Student: What is the target, and where does the binder sit?

Tutor: It is sigma-70, the promoter-recognition subunit of RNA polymerase, from Limnohabitans, possibly just one domain. The site is a mostly helical surface of aromatic, aliphatic and charged side chains. All structures and binding effects here are computed, not measured.

Student: These are the starting sequences.

Target: MTELPPSTLQHLLAQIGQQDFKAFERVYRHYHDRVFAFVLHMHADRADGEEITNDVFLTLAKNPMAYQGHARFSTWLLGIAKNKVFDRMRQRGRHVRTESVDENTWCAMADASGDVVTQALRHEKSLALDHCRDQLPLEQKQALYLAYYIDASVEVIAAEQQCPTGTVKSRLFNARQSMRRCLERWQGGVTP

Minibinder: MSPEEIQRKIELFLIKQLARRRGLSNPEISRERKREAIESLARRMMGIELTEEEIQEVLDYLQ

Predicted complex (target, then binder):
Amino acid sequence: MTELPPSTLQHLLAQIGQQDFKAFERVYRHYHDRVFAFVLHMHADRADGEEITNDVFLTLAKNPMAYQGHARFSTWLLGIAKNKVFDRMRQRGRHVRTESVDENTWCAMADASGDVVTQALRHEKSLALDHCRDQLPLEQKQALYLAYYIDASVEVIAAEQQCPTGTVKSRLFNARQSMRRCLERWQGGVTP
Amino acid sequence: MSPEEIQRKIELFLIKQLARRRGLSNPEISRERKREAIESLARRMMGIELTEEEIQEVLDYLQ
């Protein structure tokens, strides 16, 4: 929740479009670490992650007015980053994701009761959050990040992951359950 | 500042940030190896060749 104020952001983006380097630098320094952290969690090694992150900001610099204000600016930036991550993964030997359809795992996405996972993802980085996320299978982590940080629908996630929507629903359910159990163990003083 | 000039300034700024994050400010890395890494980053990330002045500017930034 560290967005620049909307009027400030719109002013800075207009200034970038008018070739103002200082405006670019301010946006870069404010959003860089969030974009980089997201890219690393989406399955980029550190070197690729740094390159992808800078490419995101170069893309922004070339067309700052592409942002139309329909989503939070951070969400929009992470959408660009997501596209670049998946493009890289497809280029590295074309990873056709093996689809796993769990017929008995059609979980209601409407289970919002006491959602410690959603609150943890919204509020801050923490050692517990980092630890528990790193234990998720890659496809589950990606699905969770797309749904939560990009507000992507199940259909969008399925298209990105090249799998049926039922598989996405299972991934999201399992990811939330694994995260909840892990975070609860962390709160109970049990550290793996 | 012309569009080409600001674009180049942004590219150079991004190279500086990336070089620092990769640890190229480490004094144990020779200046020659730093230069090679900087040139490689410019080619991979922007498809550009840095001028000698720009390479020197990045090296000075890393001091």
């Amino acid at each position: 929740m560290t967005e620049l104020p909307p009027s400030t952001l719109q002013h800075l983006l207009a200034q970038i479009g008018q070739q103002d380097f200082k405006a670019f630098e301010r946006v870069y320094r404010h959003y860089h670490d969030r974009v980089f952290a997201f890219v690393l969690h989406m399955h980029a090694d550190r070197a690729d992650g740094e390159e992808i992150t800078n490419d995101v900001f170069l893309t922004l610099a070339k067309n700052p007015m592409a942002y139309q204000g329909h989503a939070r600016f951070s969400t929009w930036l992470l959408g660009i980053a997501k596209n670049k991550v998946f493009d890289r993964m497809r280029q590295r030997g074309r990873h056709v994701r093996t689809e796993s359809v769990d017929e008995n795992t059609w979980c209601a996405m409407a289970d919002a009761s006491g959602d410690v996972v959603t609150q943890a993802l919204r509020h801050e980085k923490s050692l517990a959050l980092d630890h528990c996320r790193d234990q998720l299978p890659l496809e589950q982590k990606q699905a969770l990040y797309l749904a939560y940080y990009i507000d992507a629908s199940v259909e969008v996630i399925a298209a990105e992951q090249q799998c049926p929507t039922g598989t996405v629903k299972s991934r999201l359910f399992n990811a939330r359950q694994s995260m909840r159990r892990c975070l609860e163990r962390w709160q109970g003083g049990v550290t793996p | 500042m012309s569009p080409e000039e600001i674009q180049r300034k942004i590219e150079l700024f991004l190279i500086k940030q990336l070089a620092r994050r990769r640890g190229l400010s480490n004094p144990e890395i020779s200046r020659e190896r730093k230069r090679e890494a900087i040139e490689s980053l410019a080619r991979r990330m922007m498809g550009i060749e840095l001028t000698e002045e720009e390479i020197q500017e990045v090296l000075d930034y890393l001091q």

Each round changes the incumbent, the best binder so far. What comes of glutamine 17 to tyrosine, arginine 21 to asparagine, methionine 45 to alanine and methionine 46 to isoleucine?

Tutor: Predicted binding is far weaker, and no reliable pose emerges. In the incumbent, helix 1 sets Gln17 against target Tyr28 and hydrogen-bonds Arg21 to target His32, while helix 2 rests Met45 on target Glu51. No single change can be blamed.

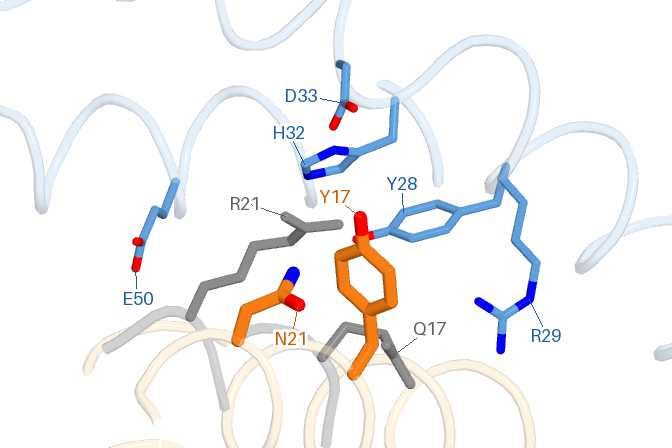
Glutamine 17 to tyrosine and arginine 21 to asparagine near target Tyr28 and His32, with old side chains gray, new ones orange and target residues blue. The close-ups each come from a single predicted structure, whose polar contacts are dashed; the description keeps to bonds found in a majority of the models.

Student: Next, isoleucine 6 to methionine, phenylalanine 13 to valine, arginine 21 to leucine and arginine 22 to phenylalanine?

Tutor: This underperforms badly in silico, with its placement uncertain. Helix 1 gives up Arg21's hydrogen bond, Arg22's salt bridge to target Glu50, and the Phe13 ring that spans target Phe21, Phe24, Glu25, Tyr28 and Arg29. Any of these might matter.

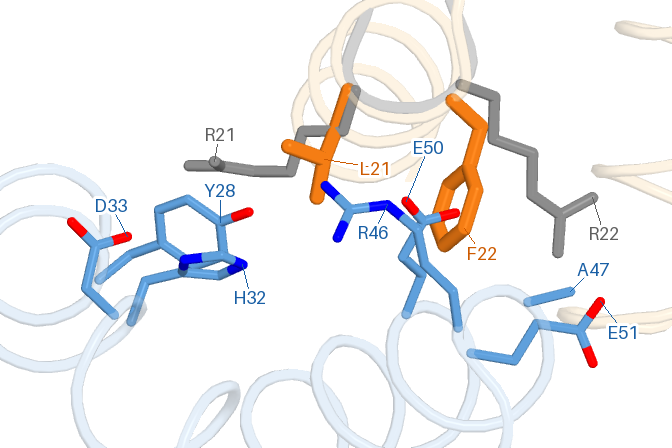
Arginine 21 to leucine and arginine 22 to phenylalanine, overlaid on the earlier pose near target His32 and Glu50.

Student: And isoleucine 6 to phenylalanine alone?

Tutor: The modelled interface improves greatly, making this the incumbent. Early in helix 1, isoleucine touches target Gln19 and Phe21; phenylalanine also reaches Ile16 and Asp20. The broader ring probably fills space that isoleucine leaves empty.

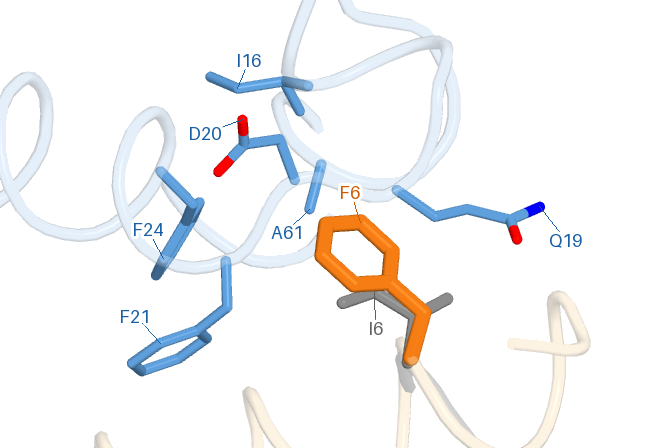
Isoleucine 6 to phenylalanine near target Ile16, Gln19 and Phe21, with the old binder overlaid on the new pose.

Student: What about methionine 45 to histidine?

Tutor: Predicted binding holds level, so methionine stays. This helix 2 position trades target Ala47 for Glu51, apparently an even exchange.

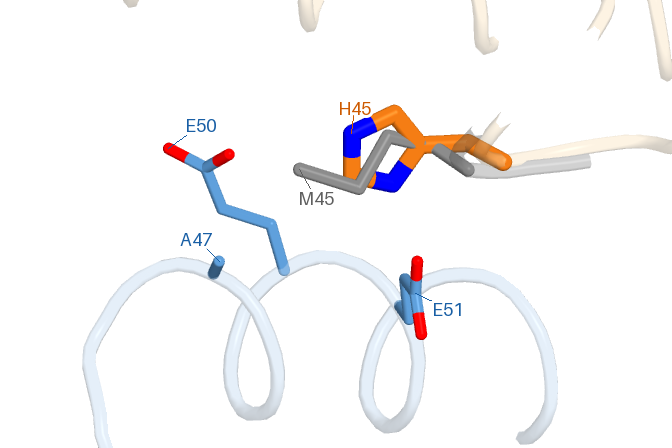
Methionine 45 to histidine near target Ala47 and Glu51.

Student: Methionine 1 to asparagine, lysine 9 to phenylalanine and phenylalanine 13 to tyrosine?

Tutor: Together they are expected to hurt. The terminal residue still only grazes target Gln19, and position 9 still meets target Phe21. Tyr13 loses target Arg29, perhaps because its hydroxyl fits poorly, though that change isn't isolated.

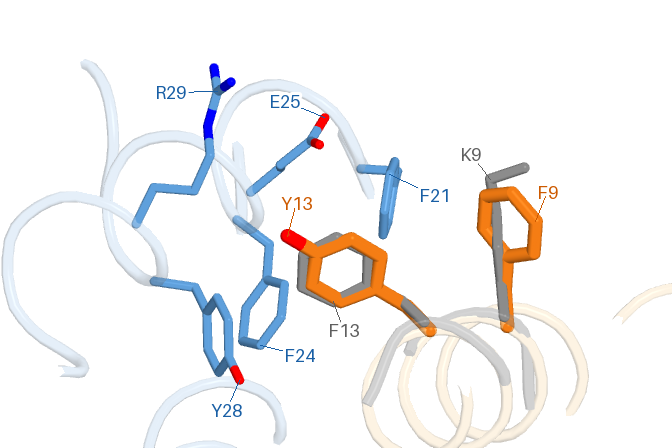
Lysine 9 to phenylalanine and phenylalanine 13 to tyrosine near target Phe21 and Arg29.

Student: How about lysine 9 to arginine, phenylalanine 13 to leucine, leucine 14 to serine and tyrosine 61 to arginine?

Tutor: The modelled interface deteriorates. Leu13 loses target Arg29, and Ser14 swaps packing against target Tyr28, Asn54 and Leu58 for a hydrogen bond to Asn54. On helix 3, Arg61 pairs with target Glu25 but approaches the like-charged Arg29. The polar gains may not repay the lost packing.

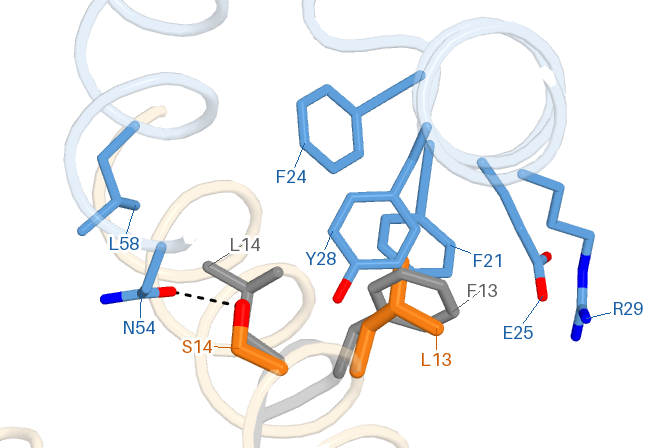
Phenylalanine 13 to leucine and leucine 14 to serine near target Tyr28, Asn54 and Leu58.

Student: Isoleucine 10 to valine, phenylalanine 13 to threonine and tyrosine 61 to leucine?

Tutor: Predicted binding is much weaker. Val10 keeps target Phe21 and Phe24 and adds Ala61, while Leu61 has no lasting contact. Small, polar Thr13 retains only target Phe21, making it the likeliest cause.

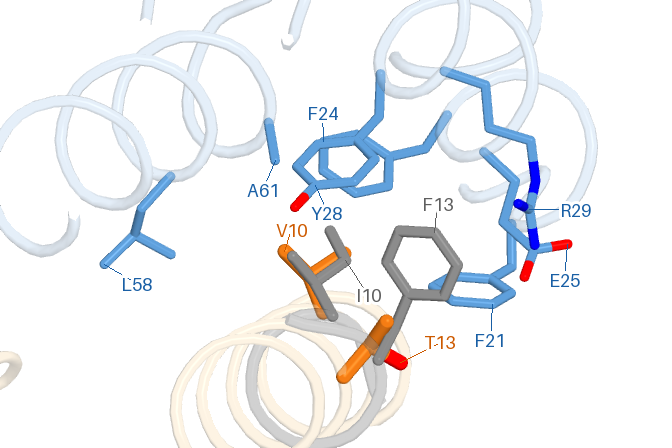
Isoleucine 10 to valine and phenylalanine 13 to threonine near target Phe21, Phe24 and Tyr28.

Student: What of proline 3 to alanine, isoleucine 10 to valine and leucine 18 to threonine, all in helix 1?

Tutor: They outperform strongly in silico and carry forward. Ala3 eases off target Gln19, Val10 again reaches target Ala61, and Thr18 replaces packing on target Glu50 with a hydrogen bond to Asn54. Binder Phe6 gains target Phe24 and Ala61, suggesting a snugger fit, but the credit cannot be divided.

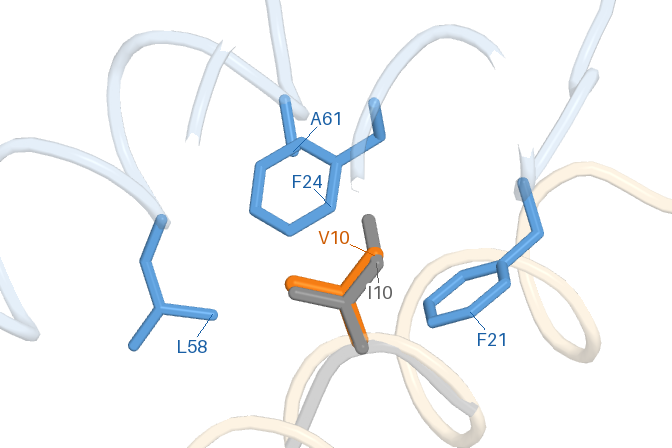
Isoleucine 10 to valine near target Phe21, Phe24 and Ala61.

Student: Then alanine 3 to aspartate, phenylalanine 6 to histidine and arginine 21 to glutamate?

Tutor: These are expected to hurt considerably. Asp3 hydrogen-bonds to target Gln19, but His6 keeps only that residue, leaving its hydrophobic neighbours. Glu21 still bonds to target His32, yet loses Tyr28 and brings negative charge near Glu50. Both lost packing and repulsion plausibly contribute.

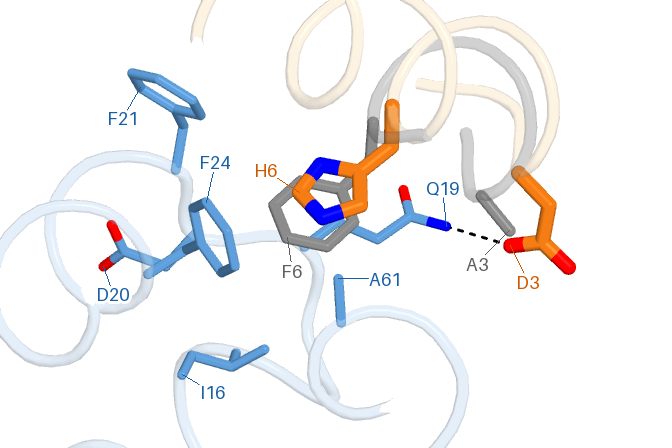
Alanine 3 to aspartate and phenylalanine 6 to histidine near target Gln19 and Phe21.

Student: Phenylalanine 13 to valine, leucine 14 to histidine, arginine 22 to lysine and methionine 46 to tyrosine?

Tutor: Predicted binding falls sharply, leaving no trustworthy pose. Phe13 shrinks, and Leu14 and Met46, which both cover target Leu58, become more polar. That may undermine the hydrophobic contact.

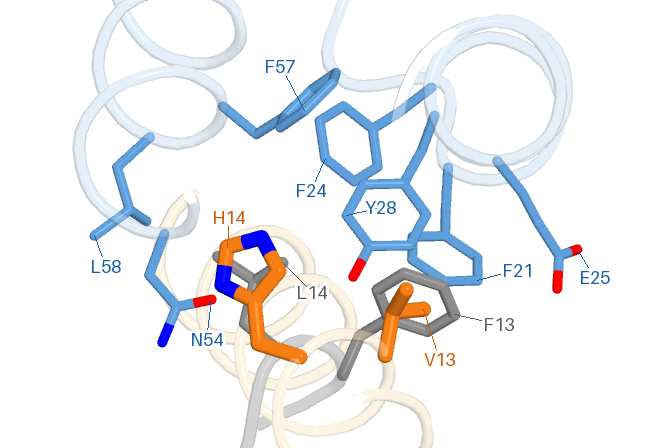
Phenylalanine 13 to valine and leucine 14 to histidine near target Phe24, Tyr28 and Leu58.

Student: And alanine 3 to isoleucine, phenylalanine 6 to leucine, leucine 14 to glutamine and methionine 45 to leucine?

Tutor: The combination underperforms in silico. Ile3 meets target Gln19 and Leu45 meets Glu50 and Glu51, but Leu6 loses Ile16, Phe24 and Ala61. Gln14 bonds to the target's Asn54 backbone while leaving Leu58. Thinner hydrophobic coverage may explain the decline.

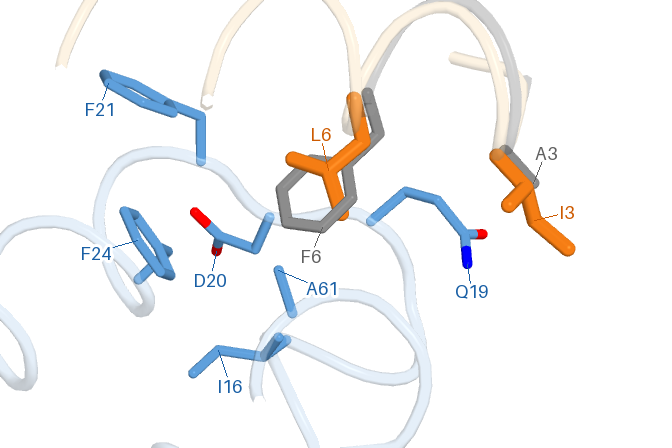
Alanine 3 to isoleucine and phenylalanine 6 to leucine near target Ile16, Gln19 and Phe24.

Student: Just glutamate 11 to glutamine?

Tutor: The prediction is essentially unchanged, and glutamate stays. Either side chain merely brushes target Leu58 from helix 1, so the charge seems unimportant.

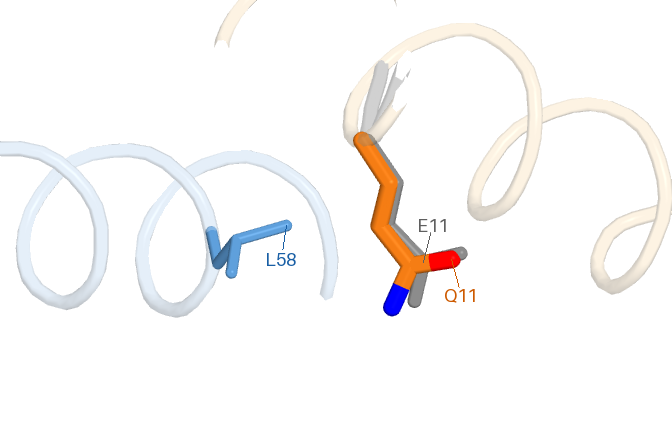
Glutamate 11 to glutamine near target Leu58.

Student: Glutamine 7 to glutamate?

Tutor: It ties in silico and is not kept. A faint touch on target Lys62 becomes a salt bridge, but binder Met46 loses target Leu58. The effects may cancel, or water may screen the charges.

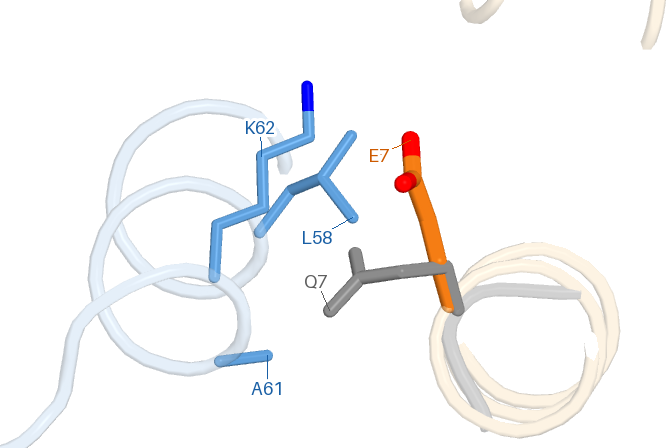
Glutamine 7 to glutamate near target Leu58 and Lys62.

Student: Methionine 1 to glutamine, alanine 3 to serine, glutamine 7 to isoleucine and arginine 22 to phenylalanine?

Tutor: Predicted binding is about the same, so the incumbent stands. Gln1 bonds to the target's Gln19 backbone, and Ile7 lies against Ala61 and Lys62. Phe22 packs against target Arg46 and Glu50, while binder Arg21 takes over the Glu50 salt bridge. Binder Leu14 and Met46 leave target Leu58, possibly offsetting the gains.

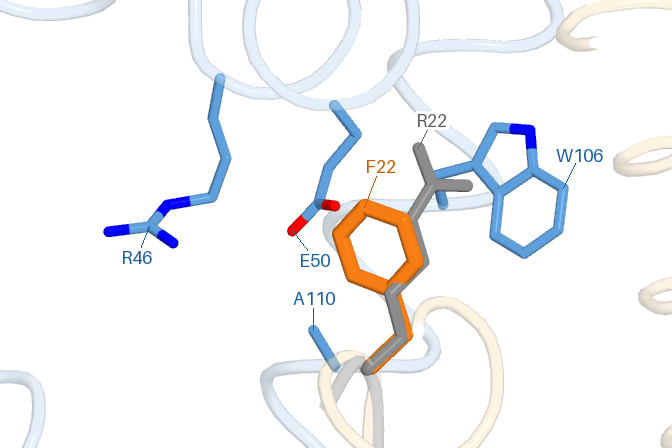
Arginine 22 to phenylalanine near target Arg46 and Glu50, with the old binder overlaid on the new pose.

Student: What does phenylalanine 6 to arginine do?

Tutor: It is expected to hurt. Arginine hydrogen-bonds to target Gln19 and the Ile16 and Ala61 backbones, but loses packing against Ile16, Phe24 and Ala61. This lone change suggests that the pocket prefers a nonpolar ring to hydrogen bonds.

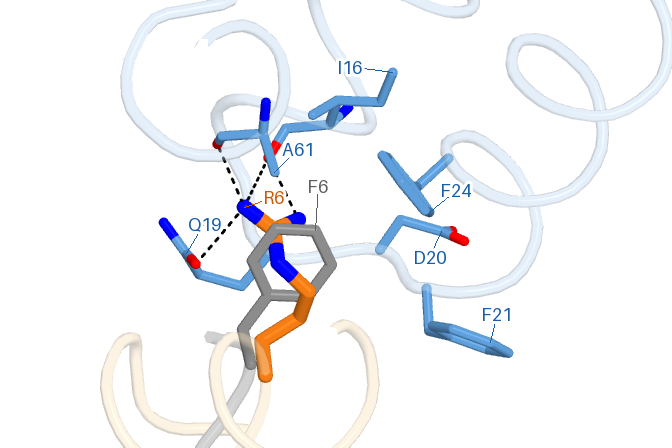
Phenylalanine 6 to arginine near target Ile16, Gln19 and Ala61.

Student: And arginine 44 to lysine?

Tutor: The modelled interface is no better or worse, and arginine stays. Both are positive, and both only skim target Glu51 from helix 2.

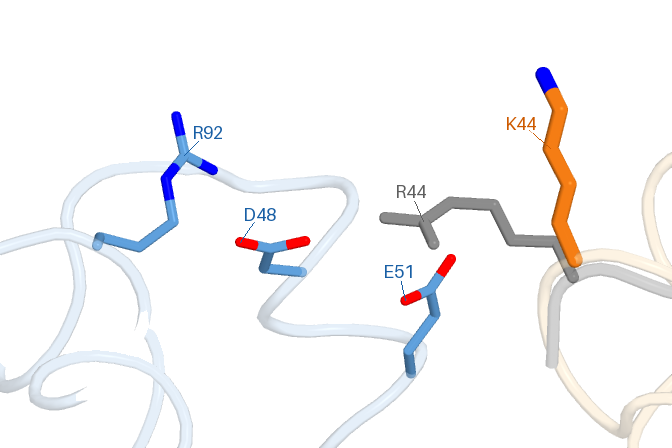
Arginine 44 to lysine near target Asp48 and Glu51.

Student: Glutamine 7 to glutamate, glutamine 17 to glutamate, methionine 45 to histidine and methionine 46 to phenylalanine?

Tutor: Predicted binding is stronger, and all are adopted. Glu7 pairs with target Lys62, and Glu17 keeps Tyr28 while adding a salt bridge to Arg29. His45 hydrogen-bonds to target Asn54, and Phe46 covers Asn54 and Leu58 as methionine does. Glu7 and His45 are each neutral alone, the latter on an earlier incumbent, so the gain may come from Glu17, Phe46 or the combination.

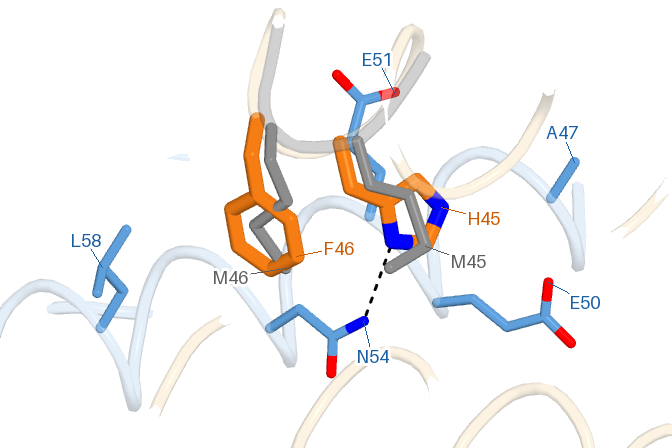
Methionine 45 to histidine and methionine 46 to phenylalanine near target Glu51, Asn54 and Leu58.

Student: Which design is best overall?

Tutor: That one, which far outperforms the start in silico and has a confidently modelled interface: MSAEEFERKVELFLIKETARRRGLSNPEISRERKREAIESLARRHFGIELTEEEIQEVLDYLQ

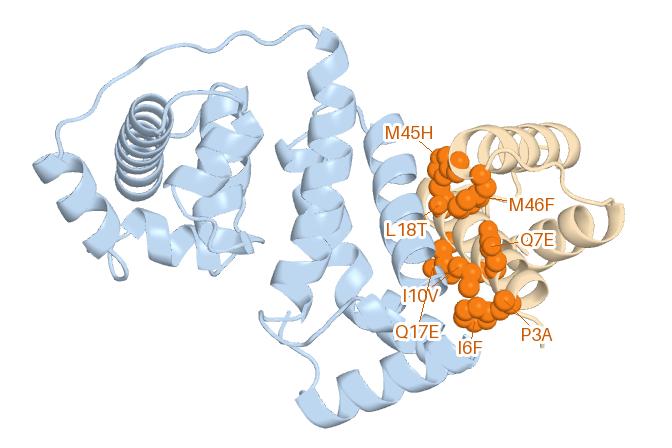
The final complex, with the target pale blue, the binder pale orange and side chains differing from the start as orange spheres.

Student: So what does this target want?

Tutor: The predictions favor a hydrophobic helix face over target Phe21, Phe24, Tyr28 and Leu58. Binder Phe6 has the clearest support, alongside Phe13, compact Val10 and Leu14, with Phe46 contributing from helix 2.

Around that face, they favor complementary polar residues, though the evidence comes from combinations. Binder Thr18 and His45 bond to target Asn54, and Arg21 to His32. Binder Glu7 and Glu17 meet target Lys62 and Arg29, while Arg22 and Arg44 face the acidic patch of Asp48, Glu50 and Glu51.

Avoid trading hydrophobic packing for hydrogen bonds at position 6, and be wary of negative charge near target Glu50. Every variant replacing binder Phe13, Leu14 or Arg21 also fares worse in the predictions, although each carries other changes too.